Designing a minibinder against the YjbR protein

The target is the YjbR protein from Streptosporangiaceae, or possibly one domain of it.

Target sequence: MTDTNHRTAMVKGLHDLAAFLEANPKVPVPRHGVTILYFPKRDTDAEMIIEVDRIATLLGTVTDPDDLVHGHYKACLAFGPVSYEALAILAARRAQHEADVSYSGCVVPDTTNAL

Starting binder sequence: SEELRIDIRIDGRRATVSFVDRPDRPVTLEIEELQIQPTDAPNILIANLVLRVDGREVFLKADAAQLSADGRRYRLRPYEISPEDRRILERALQ

A model of the two together, with the target as the first chain:
């Protein structure tokens, strides 16, 4: 999937950024942290869940079944405020999102007073 | 498990927040930080949002849709918030 050159460049970039921030303490950092997002290859919900479960095993973490209430399936490993998150946005949430966007753009949208 | 039943609409540096079932009772909150990331889905974004609520900072993650071409307006559906931050936010929406 990712070639060795790309993976190496990603890892080097993260190391270099960390060193830069340490050496330049006046450069601000995000207030609550940073999440590096990884998305499994788009597929059926079952296939995306399998891939997230595989990644959870590699991370040494567990998934949170409460995420399914929100139409998500994820595995997360945190290093303080910095985290790596494998995230699958499941079909029902994708469909809900499309419906929500369509509703927000109604044919005759009222302005601020309608909300 | 508990579904987050909160709607958030962003316009620039301000967020209009309400319970989904009470859209006529929004609260306007200041945004301290917003990070937007693309996803593998064409029109879904992920948002990390920090809101100022009664002198405290509330952190949440949401999936999001961009509502304006200039990137100032978004609609967010939260999916992750700590129990304490949820309590603070929900109290402010009462």
């Amino acid at each position: 999937m990712t070639d060795t050159n790309h993976r190496t460049a990603m890892v080097k970039g993260l190391h270099d950024l960390a060193a830069f921030l340490e050496a330049n303490p006046k450069v601000p950092v995000p207030r609550h942290g940073v999440t590096i997002l990884y998305f499994p290859k788009r597929d059926t919900d079952a296939e995306m869940i399998i891939e997230v479960d595989r990644i959870a095993t590699l991370l040494g973490t567990v998934t949170d079944p409460d995420d399914l209430v929100h139409g998500h399936y994820k595995a997360c490993l945190a290093f303080g405020p910095v985290s790596y998150e494998a995230l699958a946005i499941l079909a029902a949430r994708r469909a809900q999102h499309e419906a929500d966007v369509s509703y927000s753009g109604c044919v005759v949208p009222d302005t601020t007073n309608a909300l | 498990s508990e579904e987050l039943r909160i709607d958030i609409r962003i316009d620039g540096r301000r967020a209009t927040v309400s319970f989904v079932d009470r859209p006529d009772r929004p609260v306007t909150l200041e945004i301290e930080e917003l990070q937007i990331q693309p996803t593998d889905a064409p029109n879904i974004l992920i948002a990390n949002l920090v809101l100022r609520v009664d002198g405290r900072e509330v952190f949440l993650k949401a999936d999001a849709a961009q509502l304006s071409a200039d990137g100032r307006r978004y609609r967010l559906r939260p999916y992750e918030i700590s129990p304490e931050d949820r309590r603070i936010l929900e109290r402010a929406l009462q």

All structures here come from computer models, and every effect on binding is predicted from them rather than measured.

The starting design is the first incumbent, the design to beat. What happens with phenylalanine in place of its Tyr79, which rests against the target's His70 and His72?

Result: Predicted binding is essentially unchanged, so the incumbent stays. Phenylalanine meets both histidines, and its backbone hydrogen-bonds to His70. The tyrosine hydroxyl appears dispensable.

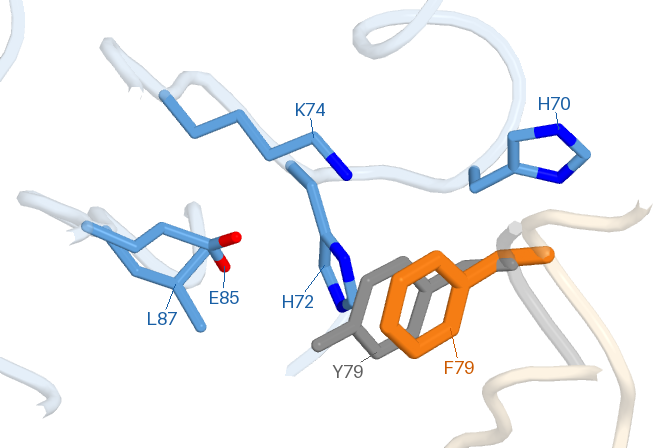
Phenylalanine (orange) in place of binder Tyr79 (gray), with target His70, His72, Lys74, Glu85 and Leu87 (blue). Only one of the repeated predictions is pictured each time, with dashes for its possible hydrogen bonds; only those that persist from model to model count as bonds in the text.

Binder Val50 sits on a strand, against the target's His32. How does isoleucine fare in its place?

Result: The replacement is predicted to strengthen binding and joins the incumbent. Ile50 reaches target Arg31 as well as His32, while binder Glu33, Asn48 and Leu60 all gain contacts with His32. The extra carbon probably helps this patch fit more snugly.

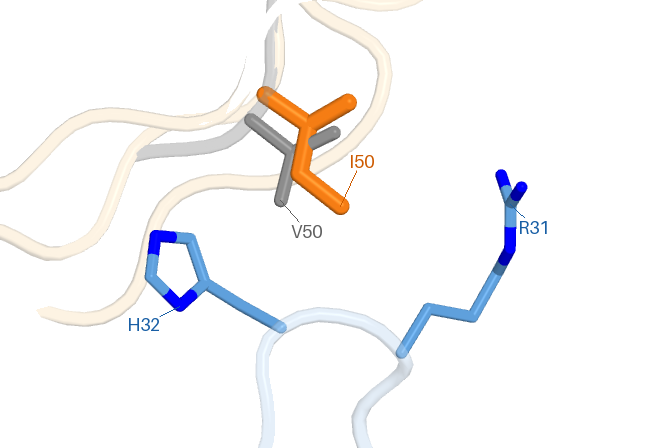
Isoleucine in place of binder Val50, with target Arg31 and His32.

What about lysine in place of binder Glu33, which lies against target Pro30 and Arg31 and hydrogen-bonds to the backbone of Arg31 and His32?

Result: The variant is a comparable predicted binder, and Glu33 stays. Lysine finds no lasting partner, and the binder shifts, losing two hydrogen bonds further along this strand while its Leu4 meets target His70. The new contacts may offset the losses.

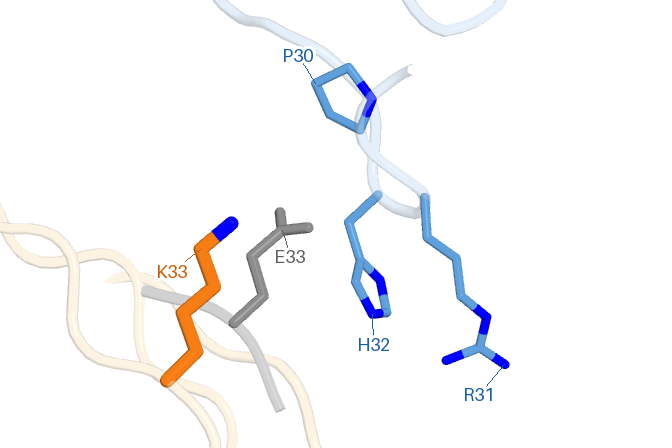
Lysine in place of binder Glu33, with target Pro30, Arg31 and His32.

The binder's Phe59 also leans on target His32. What does methionine do in its place?

Result: Predicted binding holds level, and the incumbent is unchanged. Methionine still meets His32, suggesting that a flexible nonpolar chain can stand in for the ring.

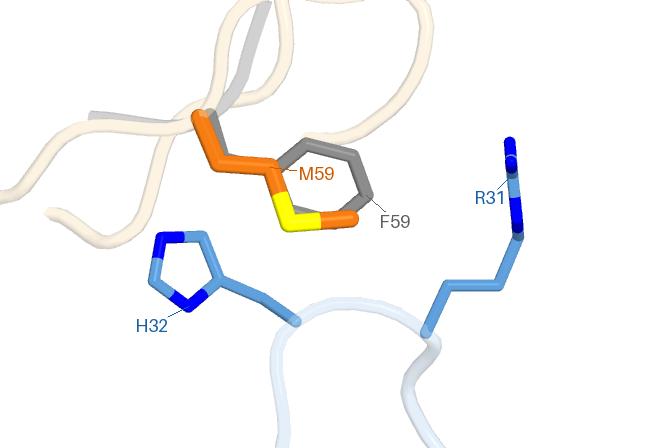
Methionine in place of binder Phe59, with target Arg31 and His32.

Next along that strand, binder Leu60 hydrogen-bonds through its backbone to target His32. Does isoleucine in its place matter?

Result: It makes little difference to predicted binding, so leucine remains. The hydrogen bond survives, as is reasonable for a backbone contact when one nonpolar side chain replaces a similar one.

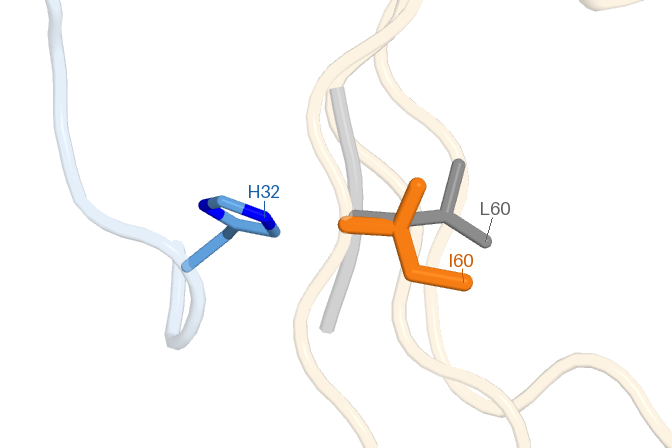
Isoleucine in place of binder Leu60, with target His32.

What follows from alanine in place of binder Ile46, a strand residue nestled against the target's Leu37 and Leu87?

Result: This is predicted to weaken binding, and Ile46 is kept. Alanine only grazes Leu37 and loses Leu87, and several contacts with target His32 also disappear. A methyl group is probably too short to cover this hydrophobic patch.

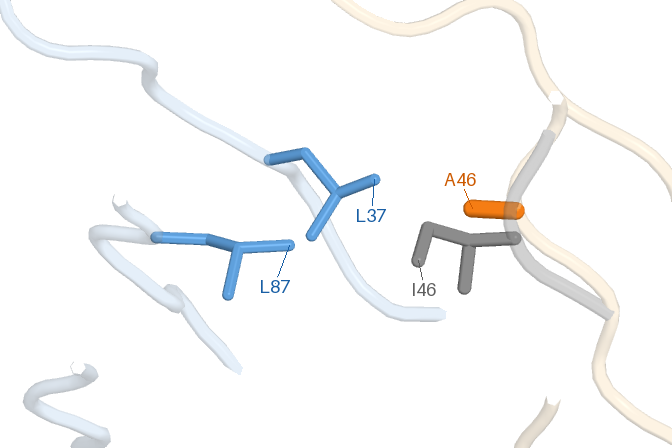
Alanine in place of binder Ile46, with target Leu37 and Leu87.

This round returns to binder Leu60 and its backbone bond to target His32. How does aspartate fare in its place?

Result: The variant is a far poorer predicted binder and is dropped. It cannot be placed reliably on the target, so there are no contacts to interpret. Since isoleucine is tolerated, the position may need a nonpolar side chain to support the binder's own fold.

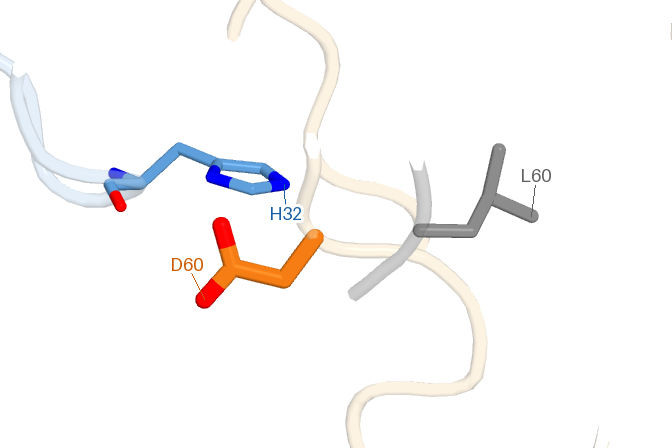
Aspartate in place of binder Leu60, overlaid on the incumbent's pose, with target His32.

Binder Gln66 only brushes the target's Val107. What comes of asparagine in its place?

Result: Binding is predicted to stay much the same, and glutamine is retained. The shorter amide has no consistent contact with the target, so this position seems peripheral.

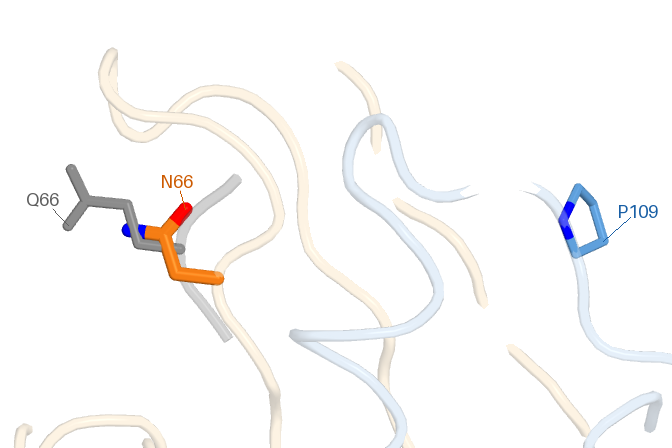
Asparagine in place of binder Gln66, with target Pro109.

In a binder loop, Ala41 touches the target's Arg94. What happens with leucine in its place?

Result: Leucine is predicted to boost binding greatly and is carried forward with Ile50. It contacts target Arg42, Ile89 and Arg94, and new salt bridges join binder Asp40 to target Arg42 and binder Glu3 to target Arg93. Arginine has a nonpolar stem, so leucine plausibly fills a hydrophobic space between two such stems and Ile89.

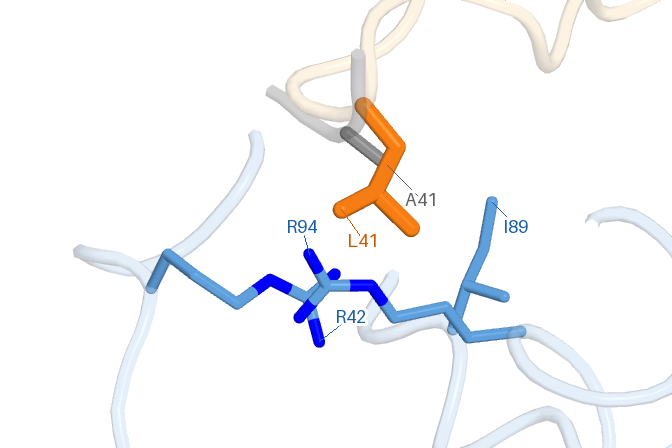
Leucine in place of binder Ala41, with target Arg42, Ile89 and Arg94.

Binder Arg77 forms a salt bridge with target Asp100 and lies against Gln96, His97 and the like-charged Arg93 on the same target helix. What does serine do in its place?

Result: The replacement is predicted to diminish binding and is set aside. Serine makes only glancing contact with Arg93. Losing the salt bridge and packing apparently outweighs any relief from repulsion.

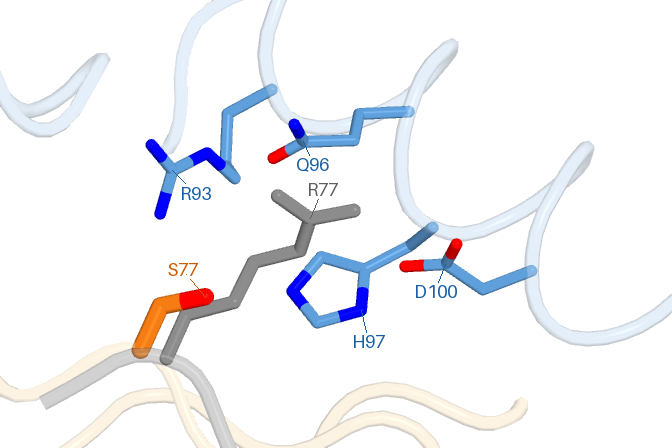
Serine in place of binder Arg77, with target Arg93, Gln96, His97 and Asp100.

How about tyrosine in place of binder Ile44, a strand residue touching Arg94 and His97 on that target helix?

Result: This gives a better predicted binder, which becomes the incumbent. Tyr44 keeps His97 and trades Arg94 for target Ile89 and Arg93, while the backbone of binder Pro42 gains a hydrogen bond to His97. The broad ring likely covers this surface more fully.

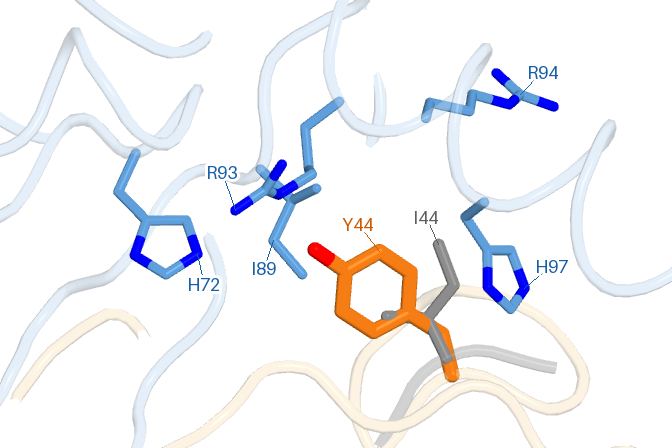
Tyrosine in place of binder Ile44, with target His72, Ile89, Arg93, Arg94 and His97.

With binder Tyr44 now against target Ile89, Arg93 and His97, what does arginine do in its place?

Result: It is predicted to weaken binding sharply, so tyrosine stays. Arginine still reaches Ile89 and His97 but brings a positive charge close to Arg93, and the hydrogen bond from binder Pro42 is lost. Repulsion and the missing ring probably both contribute.

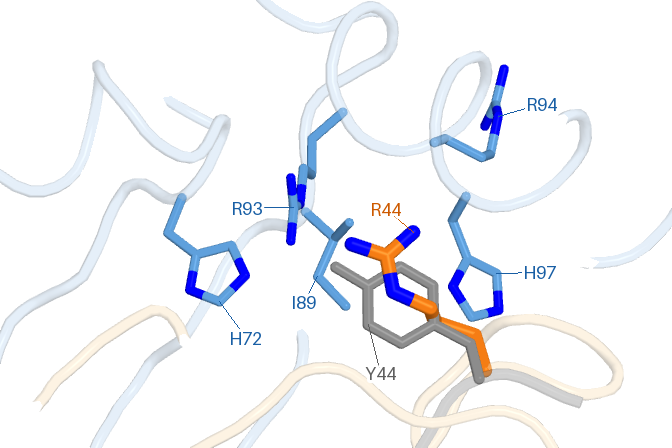
Arginine in place of binder Tyr44, with target His72, Ile89, Arg93, Arg94 and His97.

Binder Arg77 still pairs with target Asp100 and rests on target Arg93 and Gln96. What if glutamate takes its place?

Result: Predicted binding is about equal, and the incumbent keeps arginine. Glutamate forms a salt bridge with Arg93, which loses its bridge to binder Glu3, while binder Arg5 picks up Asp100. Set beside the serine round, this suggests that either charge serves if the side chain reaches a partner.

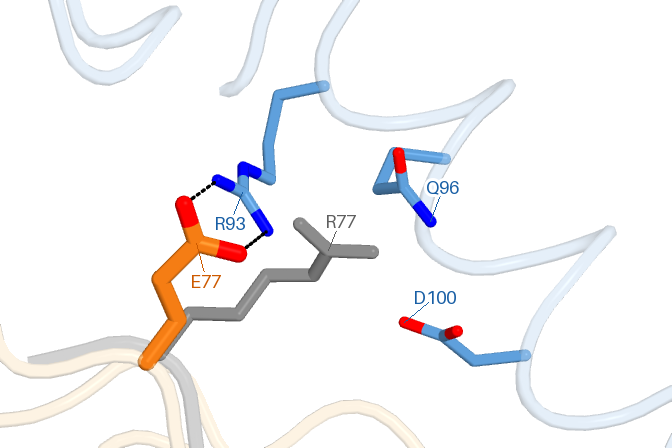
Glutamate in place of binder Arg77, with target Arg93, Gln96 and Asp100.

What is the effect of tryptophan in place of binder Glu32, a strand residue that in the incumbent just skims target Arg31?

Result: The variant is a poorer predicted binder and is not kept. Tryptophan also just skims Arg31, so the local contacts do not explain the outcome. Leaving a large ring exposed, or removing a negative charge near arginine, may be the cost.

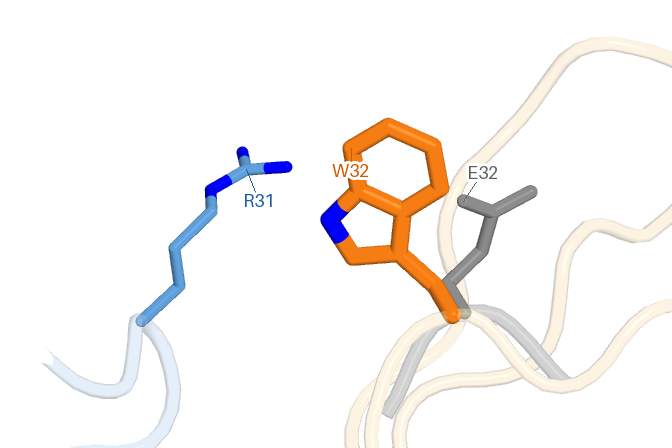
Tryptophan in place of binder Glu32, with target Arg31.

Binder Tyr79 continues to lie against target His70 and His72. How does alanine fare in its place?

Result: Alanine is predicted to diminish binding, and Tyr79 remains. Contact with His70 persists, but the residue no longer reaches His72, and the binder shifts on the target. Given that phenylalanine is tolerated, the aromatic ring seems to be what counts.

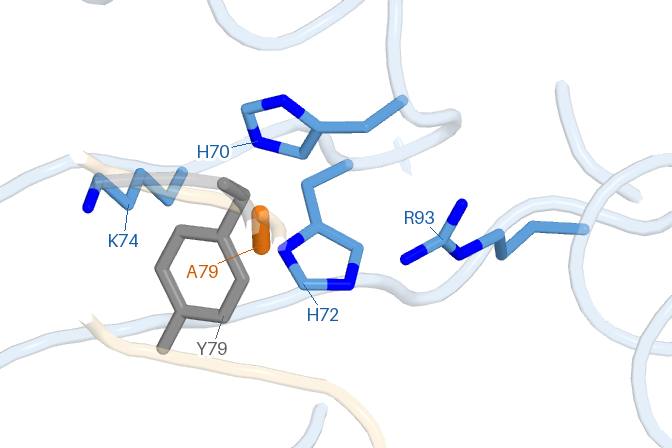
Alanine in place of binder Tyr79, with target His70, His72, Lys74 and Arg93.

What about tyrosine in place of binder Thr39, a loop residue in contact with target Phe39 and Ile89?

Result: The replacement is predicted to weaken binding and is discarded. Tyrosine touches the same two residues, but binder Asp40 loses Phe39 and binder Leu41 loses Ile89. The larger side chain may crowd its neighbors out of position.

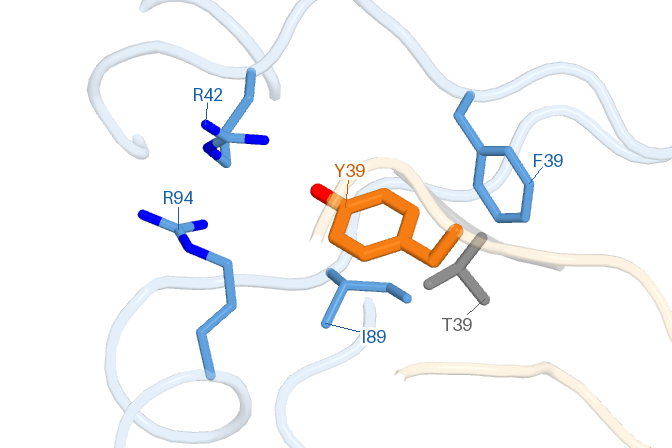
Tyrosine in place of binder Thr39, with target Phe39, Arg42, Ile89 and Arg94.

In the same loop, binder Asp40 sits against target Phe39 and forms a salt bridge with target Arg42. What happens with asparagine in its place?

Result: This makes a much poorer predicted binder, so aspartate stays. Asparagine touches both residues and hydrogen-bonds to the backbone of target Pro40, but cannot form the salt bridge. The two side chains are close in shape, which points to the lost charge as the likely cause.

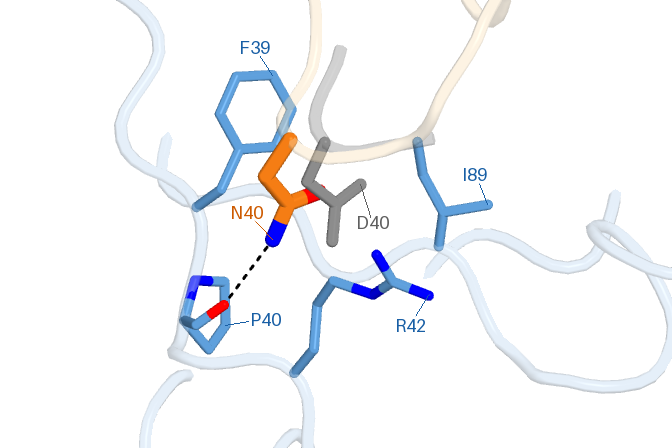
Asparagine in place of binder Asp40, with target Phe39, Pro40, Arg42 and Ile89.

What does arginine do in place of binder Asp40, the partner of target Phe39 and Arg42?

Result: It is predicted to diminish binding severely, and the incumbent stands. Arginine lies against target Phe39 and Lys41, the salt bridge is gone, and binder Leu41 also loses Arg42. With both a neutral and a positive replacement faring so badly, a negative charge appears important here.

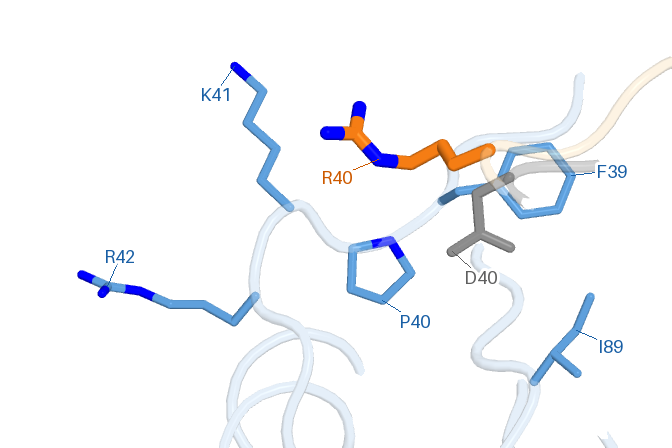
Arginine in place of binder Asp40, with target Phe39, Pro40, Lys41, Arg42 and Ile89.

The best design overall carries isoleucine in place of Val50, leucine in place of Ala41 and tyrosine in place of Ile44. It is a far better predicted binder than the starting design, and its interface is modelled with confidence.

Final binder sequence: SEELRIDIRIDGRRATVSFVDRPDRPVTLEIEELQIQPTDLPNYLIANLILRVDGREVFLKADAAQLSADGRRYRLRPYEISPEDRRILERALQ

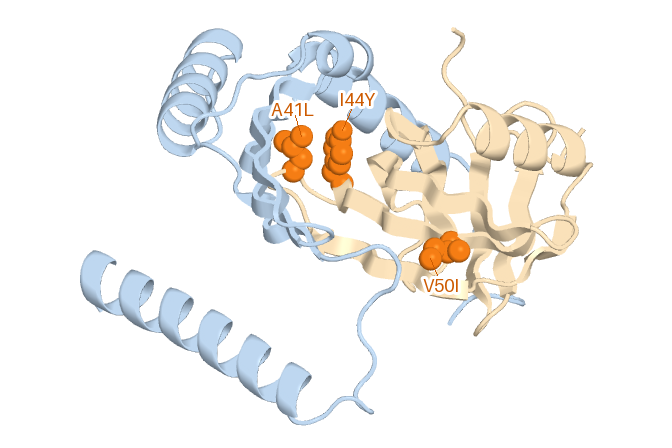
The whole final complex, with the target in pale blue, the binder in pale orange and the side chains that differ from the start as orange spheres.

The predictions favor a binder that fills this target's nonpolar patches with side chains of suitable size. That means leucine at binder position 41, among target Arg42, Ile89 and Arg94; tyrosine at 44, against target Ile89, Arg93 and His97; isoleucine at 46, over target Leu37; and isoleucine at 50, beside target Arg31 and His32. They also favor an aromatic ring at binder position 79, facing target His70 and His72, and a nonpolar side chain at 60.

Among polar contacts, the clearest predicted preference is for aspartate at binder position 40, opposite target Arg42. Binder position 77 does well with a charged side chain long enough to reach target Asp100 or Arg93. In the final model, binder Glu33, Gln35 and Gln37 also hydrogen-bond to the target's backbone, although the lysine round suggests that other contacts can make up for these.

The predictions argue against trimming binder positions 46, 77 or 79 to small residues, and against adding a bulky ring at 32 or 39. They weigh most heavily against misplaced or missing charge: aspartate at binder position 60, arginine at 44 beside target Arg93, and loss of the negative charge at 40.